The starting design is a 93-residue minibinder that sits against an HTH arsR-type domain-containing protein from the FCB group, using three helices and their connecting loops. The structures here are modeled, so read every effect on binding as a prediction rather than a measurement.

Target: MRSVEEQCRILKAIGHPYRMEIILGLKKDGCSVTAIQKKLGIPQPTISHHLMVLKNLGILRNRRVGKKICYCVEMEEIKEILKLLAGD

Starting design: SGEEREELLEIFIRAQKAYAENHPDADPENAEDAARFQLEQFLIAVEAEREGEEDEDEMSAREFIEQFALFARPLLPREELERGIALMRRLAQ

Structure prediction before any mutation:
């Protein structure tokens, strides 16, 4: 069971507009963040920062697939939140 | 070269740390990991181009350089920004 401090870090991480858009985009579309980056209009090093925040908390995981890196939402609690935020 | 890769990584780390210092929602403890990932993504794009495996939906090496410049211009001294760009161009050859 996660400590209250860990729970707060996770909630703070997803409470950021860039990071929430990343999470929502991956839940809907799967592996790549390039479309999400273009939608957000932020430089690649900026999205790299936010991806590592999410990865280091265990919210995302990645794997190399050929010449690109694919991401998915890994944390079950976040998957449930995404279902609620997607509606329907 | 490995020396040039290490120098570029240090430049990326300084830019990522500066980014985190200027953005209260960023996490300075992730700056090195973000820089290492940024470099990895760039080198993957370079490798793809060298092997003829470019993907139109993914960022090219040239686009990575442009994105670094946009990101780092407000964050690094001009001399260091220009050095980072030069190193990226050399690694992309």
């Amino acid at each position: 069971m996660r400590s209250v401090e860990e729970q707060c870090r996770i909630l703070k991480a997803i409470g950021h507009p860039y990071r929430m858009e990343i999470i929502l985009g991956l839940k809907k579309d799967g592996c790549s963040v390039t479309a999400i980056q273009k939608k957000l209009g932020i430089p690649q090093p900026t999205i790299s920062h936010h991806l590592m925040v999410l990865k280091n908390l265990g919210i995302l995981r990645n794997r190399r697939v050929g010449k690109k890196i694919c991401y998915c939402v890994e944390m079950e609690e976040i998957k449930e939140i995404l279902k609620l935020l997607a509606g329907d | 070269s490995g020396e040039e890769r290490e120098e570029l990584l240090e430049i990326f780390i300084r830019a990522q740390k500066a980014y985190a210092e200027n953005h209260p929602d960023a996490d300075p403890e992730n700056a090195e990991d973000a820089a290492r990932f940024q470099l990895e993504q760039f080198l993957i794009a370079v490798e793809a181009e060298r092997e003829g495996e470019e993907d139109e939906d993914e960022m090219s090496a040239r686009e990575f350089i442009e994105q670094f410049a946009l990101f780092a211009r407000p964050l690094l001294p001009r001399e260091e920004l220009e050095r980072g760009i030069a190193l990226m161009r050399r690694l992309a050859q």

On binder helix 1, Gln16 and Tyr19 meet the target helix around His49. Helix 2 places Phe37 against target Leu51, Met52 and Tyr71, and its acidic end and the following loop face target Arg64, Lys67 and Lys68. Helix 3 covers target Pro43 through Thr46. All mutations are in the binder, and each trial is compared with the working design, meaning the best so far.

In trial 1, the binder bearing Asn30 to Ser and Ile44 to Leu is predicted to stick to the target better than the starting design. Ser30 lies against target Met52 and Val53, where Asn touched target Val53 and hydrogen-bonded to Asn56. Leu44 keeps the same target neighbors, Arg64, Lys67 and Ile69. Either side chain may fit more comfortably, and both carry forward.

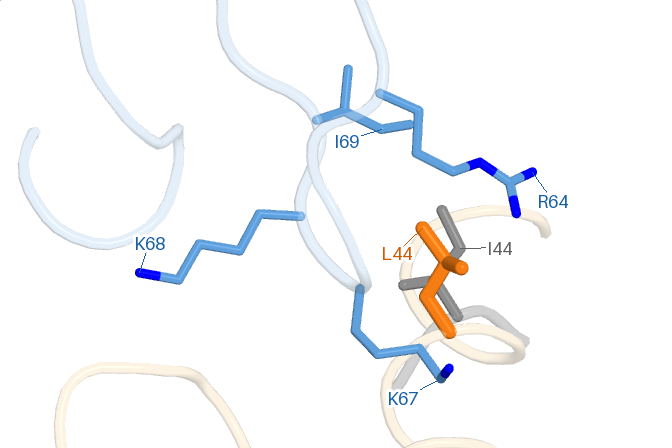
Ile44 to Leu beside target Arg64, Lys67, Lys68 and Ile69, with the old side chain gray, the new one orange and target residues blue. Here and below, any dashes link polar atoms that lie close in one sampled model; some don't hold up in repeat predictions, and the text doesn't count them.

The bottom line on trial 2, Glu47 to Gln with Met59 to His, is essentially unchanged predicted binding. Gln47 still rests on target Lys67. His59 keeps target Gln44, reaches Thr34 and hydrogen-bonds to Gln37, but these additions bring no net benefit to the pair. Neither mutation is kept.

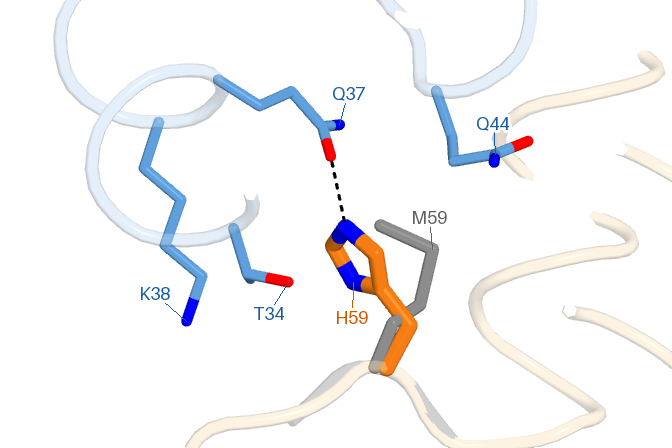
Met59 to His near target Thr34, Gln37 and Gln44.

Trial 3 assesses Phe37 to Tyr with Glu53 to Phe, and the variant is expected to bind about as strongly as the working design. Tyr37 preserves the ring's packing. Phe53 gives up a salt bridge to target Lys67 and only grazes it, while binder Leu44 leaves target Arg64. The mutations could be neutral or could offset each other, and the working design stays.

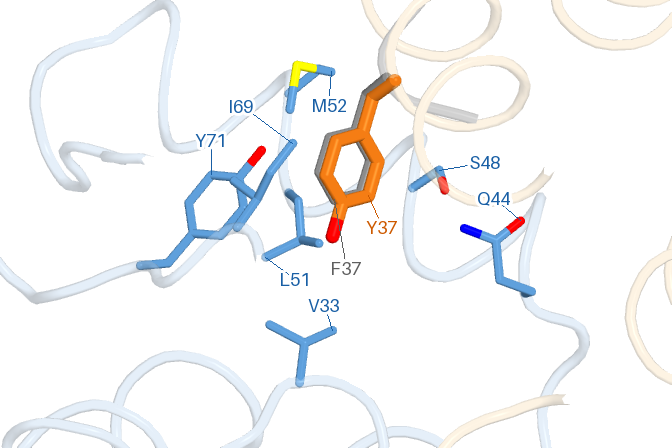
Phe37 to Tyr among target Ser48, Leu51, Met52, Ile69 and Tyr71.

Trial 4 is the binder carrying Ala20 to Asn, Asp55 to Lys and Leu70 to Tyr, which falls far short of the working design in modeled binding. Asn20 gains a hydrogen bond to target His49, but binder Gln16 loses its own, and Tyr19 loses target Thr46 and His50. Lys55 replaces a salt-bridge partner of target Lys68 with a like charge that finds no lasting contact. Tyr70 touches target Pro43 as Leu did. Either disrupted region could be responsible, and the set is dropped.

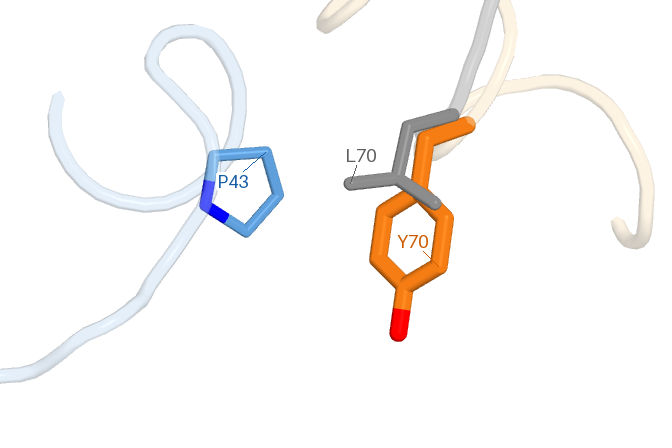
Leu70 to Tyr next to target Pro43.

According to the prediction for trial 5, Phe37 to Tyr with Met59 to Leu binds better than the working design. Tyr37 again keeps the ring's contacts, Leu59 packs against target Thr34 as well as Gln44, and binder Gln67 shifts its packing from target Gln44 to Pro43. Branched leucine may suit this spot better than flexible methionine, though neither mutation is tested alone. Both join the working design.

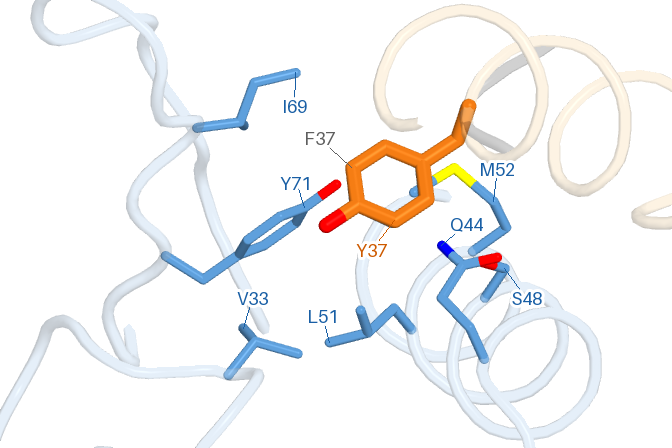
Phe37 to Tyr facing target Ser48, Leu51, Met52 and Tyr71.

In trial 6, the binder bearing Gln16 to Asn, Asp55 to Tyr and Leu70 to Phe is predicted to stick far worse than the working design. Asn16, one carbon shorter, holds target His49 but loses the hydrogen bond to the Pro45 backbone. Binder Tyr19 again loses target Thr46 and His50. Tyr55 trades its salt bridge for packing and a hydrogen bond to the target Lys67 backbone, and Phe70 settles onto target Pro43. The gains apparently cannot cover the losses, so nothing is kept.

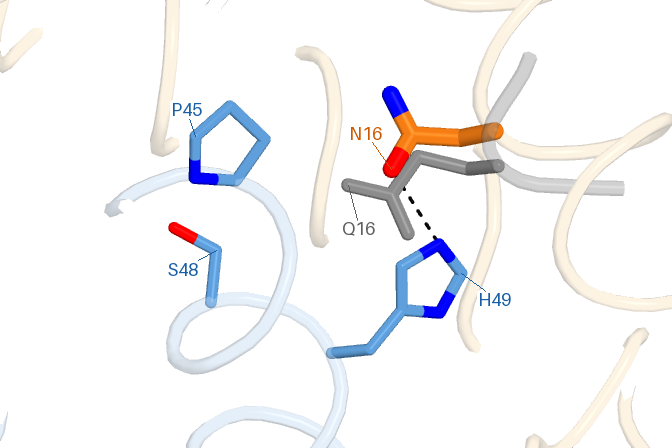
Gln16 to Asn near target Pro45, Ser48 and His49.

For trial 7, Ala34 to Val, Glu47 to Tyr and Ala48 to Leu, the bottom line is much poorer predicted binding. Tyr47 forfeits a salt bridge to target Arg64, and both it and Leu48 merely brush target Lys67. Val34 adds contact with target Ser48, while binder Ser30 loses target Val53. Lost charge pairing and crowding under helix 2 are both plausible causes, and the set is discarded.

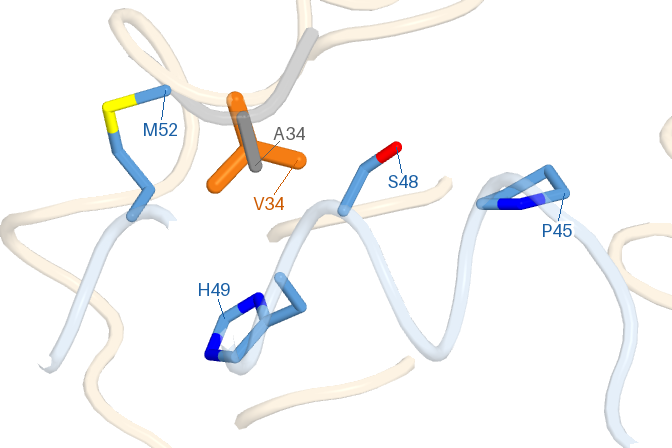
Ala34 to Val beside target Ser48, His49 and Met52.

Trial 8 assesses Tyr19 to Leu, Gln38 to Tyr and Phe71 to Leu, and the variant is computed to bind far less strongly than the working design. Leu19 has no hydroxyl to offer target His50 and retains only His49. Leu71 keeps target Pro45 but loses Pro43 and Thr46. Tyr38 adds packing against target Gln44, which seems a poor return for two broad aromatic contacts. None carries forward.

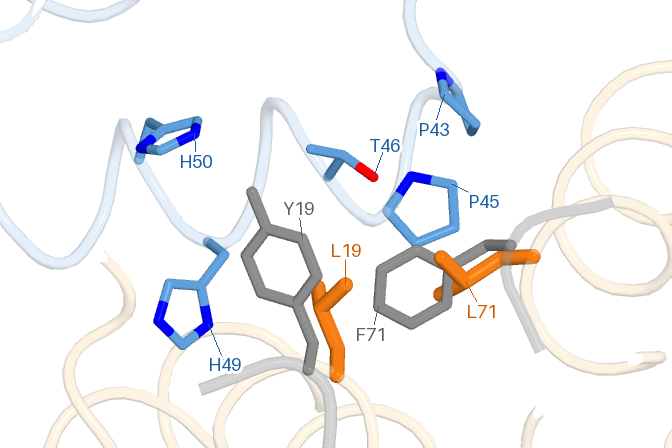
Tyr19 to Leu and Phe71 to Leu with target Pro43, Pro45, Thr46, His49 and His50.

Trial 9 is the binder carrying Asp33 to Ser and Gln38 to Asp, which roughly matches the working design in modeled binding. Ser33 still touches target Met52 and hydrogen-bonds to Asn56, suggesting that this contact needs no charge. Asp38 stays on target Pro45 and adds a hydrogen bond to Ser48, while binder Leu59 loses target Thr34. The working design is unchanged.

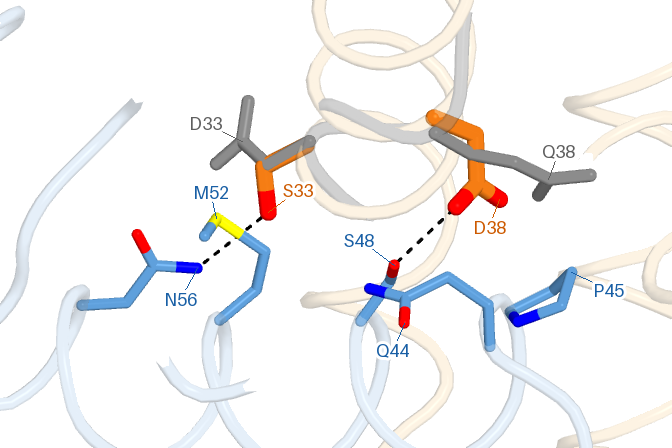
Asp33 to Ser and Gln38 to Asp near target Pro45, Ser48, Met52 and Asn56.

In trial 10, the variant with Tyr19 to Asn, Tyr37 to Arg and Ala48 to Ile binds far worse than the working design, according to the prediction. It cannot be placed reliably on the target, so there are no new contacts to interpret. Removing two well-packed rings and bringing positive charge toward a basic target could both hurt. The set is dropped.

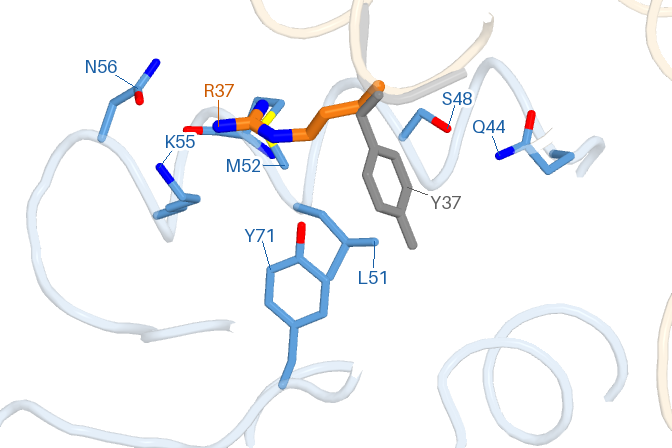
Tyr37 to Arg, laid onto the earlier design's pose, near target Leu51, Met52, Lys55 and Tyr71.

In trial 11, the binder bearing Asp25 to Gly, Tyr37 to Glu and Phe64 to His is predicted to stick better than the working design. Glu37 surrenders most of the ring's packing but keeps target Met52 and hydrogen-bonds to Ser48 and Tyr71. Those two hydroxyl-bearing residues may be why a carboxylate suits an otherwise greasy patch. Gly25 loses target His16 but retains its backbone hydrogen bond to target Arg19, and His64 rests on target Gln44 as Phe did. The credit belongs to the three together, and all are adopted.

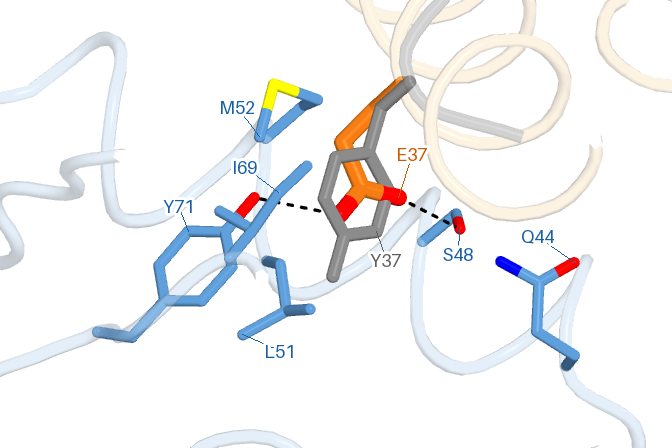
Tyr37 to Glu among target Ser48, Leu51, Met52 and Tyr71.

The upshot of trial 12, Gln16 to Lys, Glu37 to Arg and Leu59 to Tyr, is much poorer predicted binding. No trustworthy arrangement of the complex emerges, so contacts cannot explain it. On chemical grounds, Arg cannot accept hydrogen bonds as Glu37 does, and the target may repel the added positive charge. Nothing is kept.

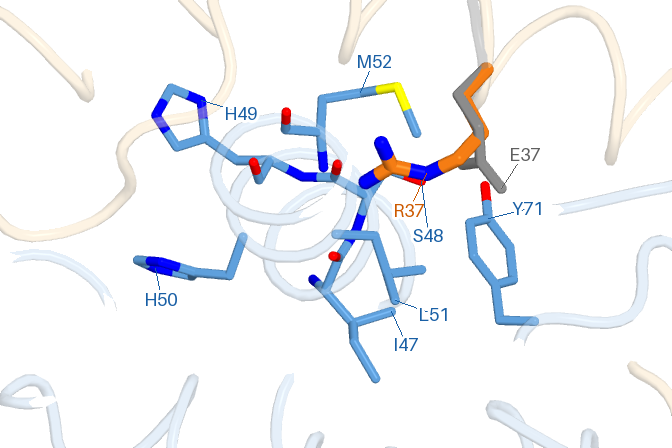
Glu37 to Arg, laid onto the earlier design's pose, near target Ser48, Met52 and Tyr71.

Trial 13 assesses Gln16 to Glu with Glu51 to Gln, and the variant is expected to bind less strongly than the working design. Glu16 still bonds to target His49 but lacks the amide needed to donate to the Pro45 backbone carbonyl. Gln51 turns a salt bridge with target Lys67 into a hydrogen bond, and binder Glu47 loses its bridge to that lysine too. Either swap could account for the decline, and both are left behind.

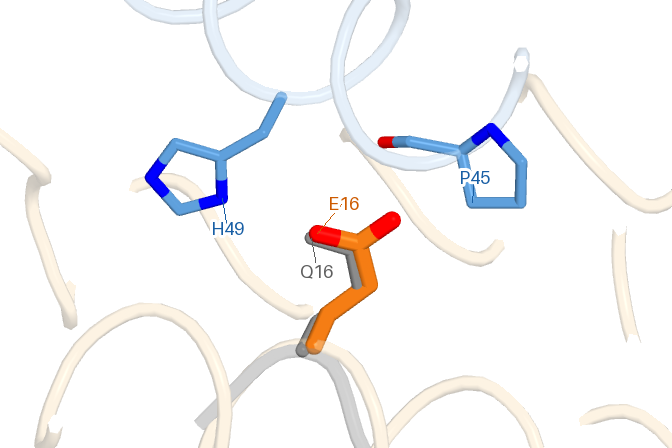
Gln16 to Glu beside target Pro45 and His49.

Trial 14 is the binder carrying Asp27 to Glu, Glu53 to Arg and Asp55 to Ser, which underperforms the working design in modeled binding. Glu27 keeps its backbone hydrogen bond to target His49 and adds contact with Val53. However, Arg53 puts a positive charge beside target Lys67, Ser55 lets go of target Lys68, and binder Glu47 loses its bridge to target Arg64. Weaker charge pairing is the likeliest cause, and the working design stands.

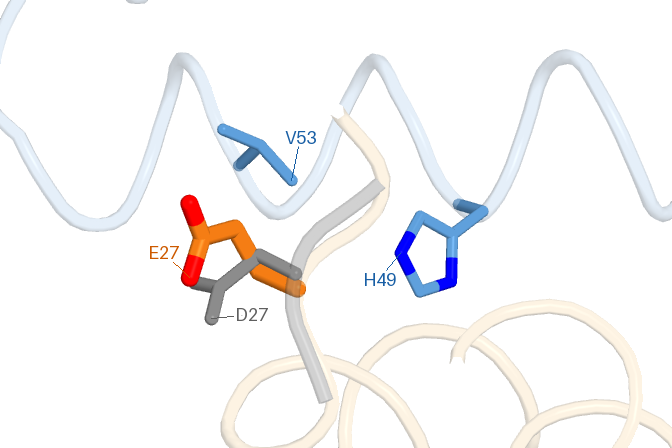
Asp27 to Glu near target His49 and Val53.

According to the prediction for trial 15, the variant with Ser30 to Ile, Asp33 to Trp and Phe71 to Asn binds far worse than the working design. Its placement is too uncertain to read contacts from. Two bulkier residues may crowd target Met52, while Asn71 offers the target prolines little nonpolar surface. The set is discarded.

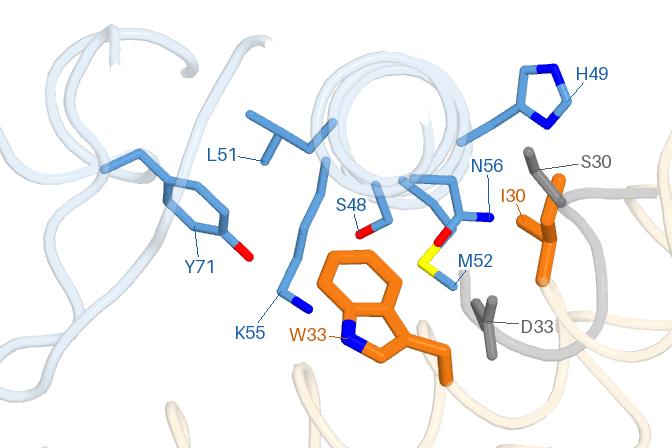
Asp33 to Trp and Ser30 to Ile near target His49, Met52, Lys55 and Asn56.

In trial 16, the binder bearing Gly25 to Phe and Gln67 to Asp is predicted to stick about as well as the working design. Phe25 adds packing against target His16 and keeps the backbone bond to target Arg19, as Asp and Gly both did. Asp67 retains hydrogen bonds to target Gln37 and the Gln44 backbone. Preserving those links may explain the even result, and neither mutation is adopted.

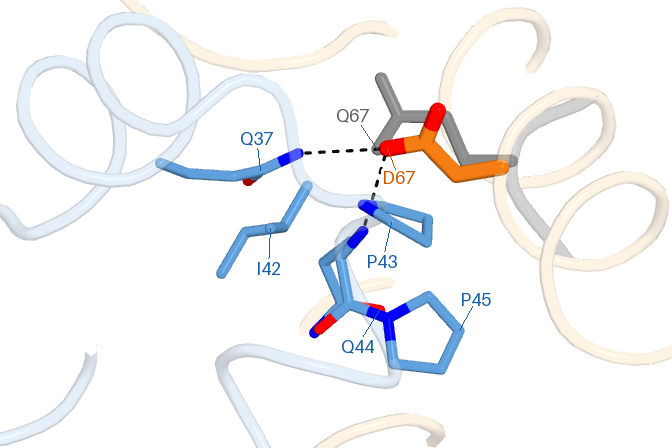
Gln67 to Asp beside target Gln37, Pro43 and Gln44.

The best design overall comes from trial 11 and is predicted to bind far better than the start, with a confidently modeled interface. Its net mutations are Asp25 to Gly, Asn30 to Ser, Phe37 to Glu, Ile44 to Leu, Met59 to Leu and Phe64 to His.

Final design: SGEEREELLEIFIRAQKAYAENHPGADPESAEDAAREQLEQFLLAVEAEREGEEDEDELSAREHIEQFALFARPLLPREELERGIALMRRLAQ

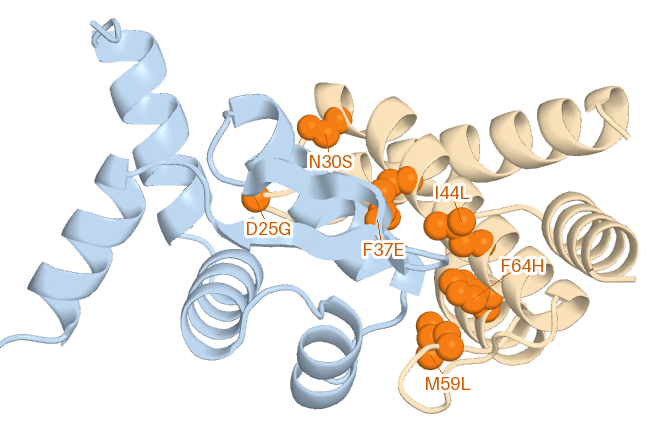
The final complex, with the target pale blue, the binder pale orange and side chains that differ from the start as orange spheres.

Since every trial combines mutations, preferences at single positions are inferences. The predictions favor a binder that grips the target helix with an amide long enough to reach target Pro45 and His49 (Gln16), a ring with a hydroxyl for target His50 (Tyr19), and an aromatic face for target Pro43 and Pro45 (Phe71). Binder position 37 can pack with Phe or Tyr, but the best combination uses Glu to hydrogen-bond to target Ser48 and Tyr71. That combination also has small residues at binder positions 30 and 34, leucines at 44 and 59, and acids at 47, 51, 53 and 55 facing target Arg64, Lys67 and Lys68. Binder position 25 bonds through its backbone and appears to tolerate very different side chains.

The predictions disfavor combinations that replace binder Gln16, Tyr19, Asp55 or Phe71, put positive charge at 16, 37, 53 or 55, or add bulk at 33, 34, 48 or 70. Extra contacts alone do not promise better predicted binding, especially when they come at the cost of these hydrogen bonds and salt bridges.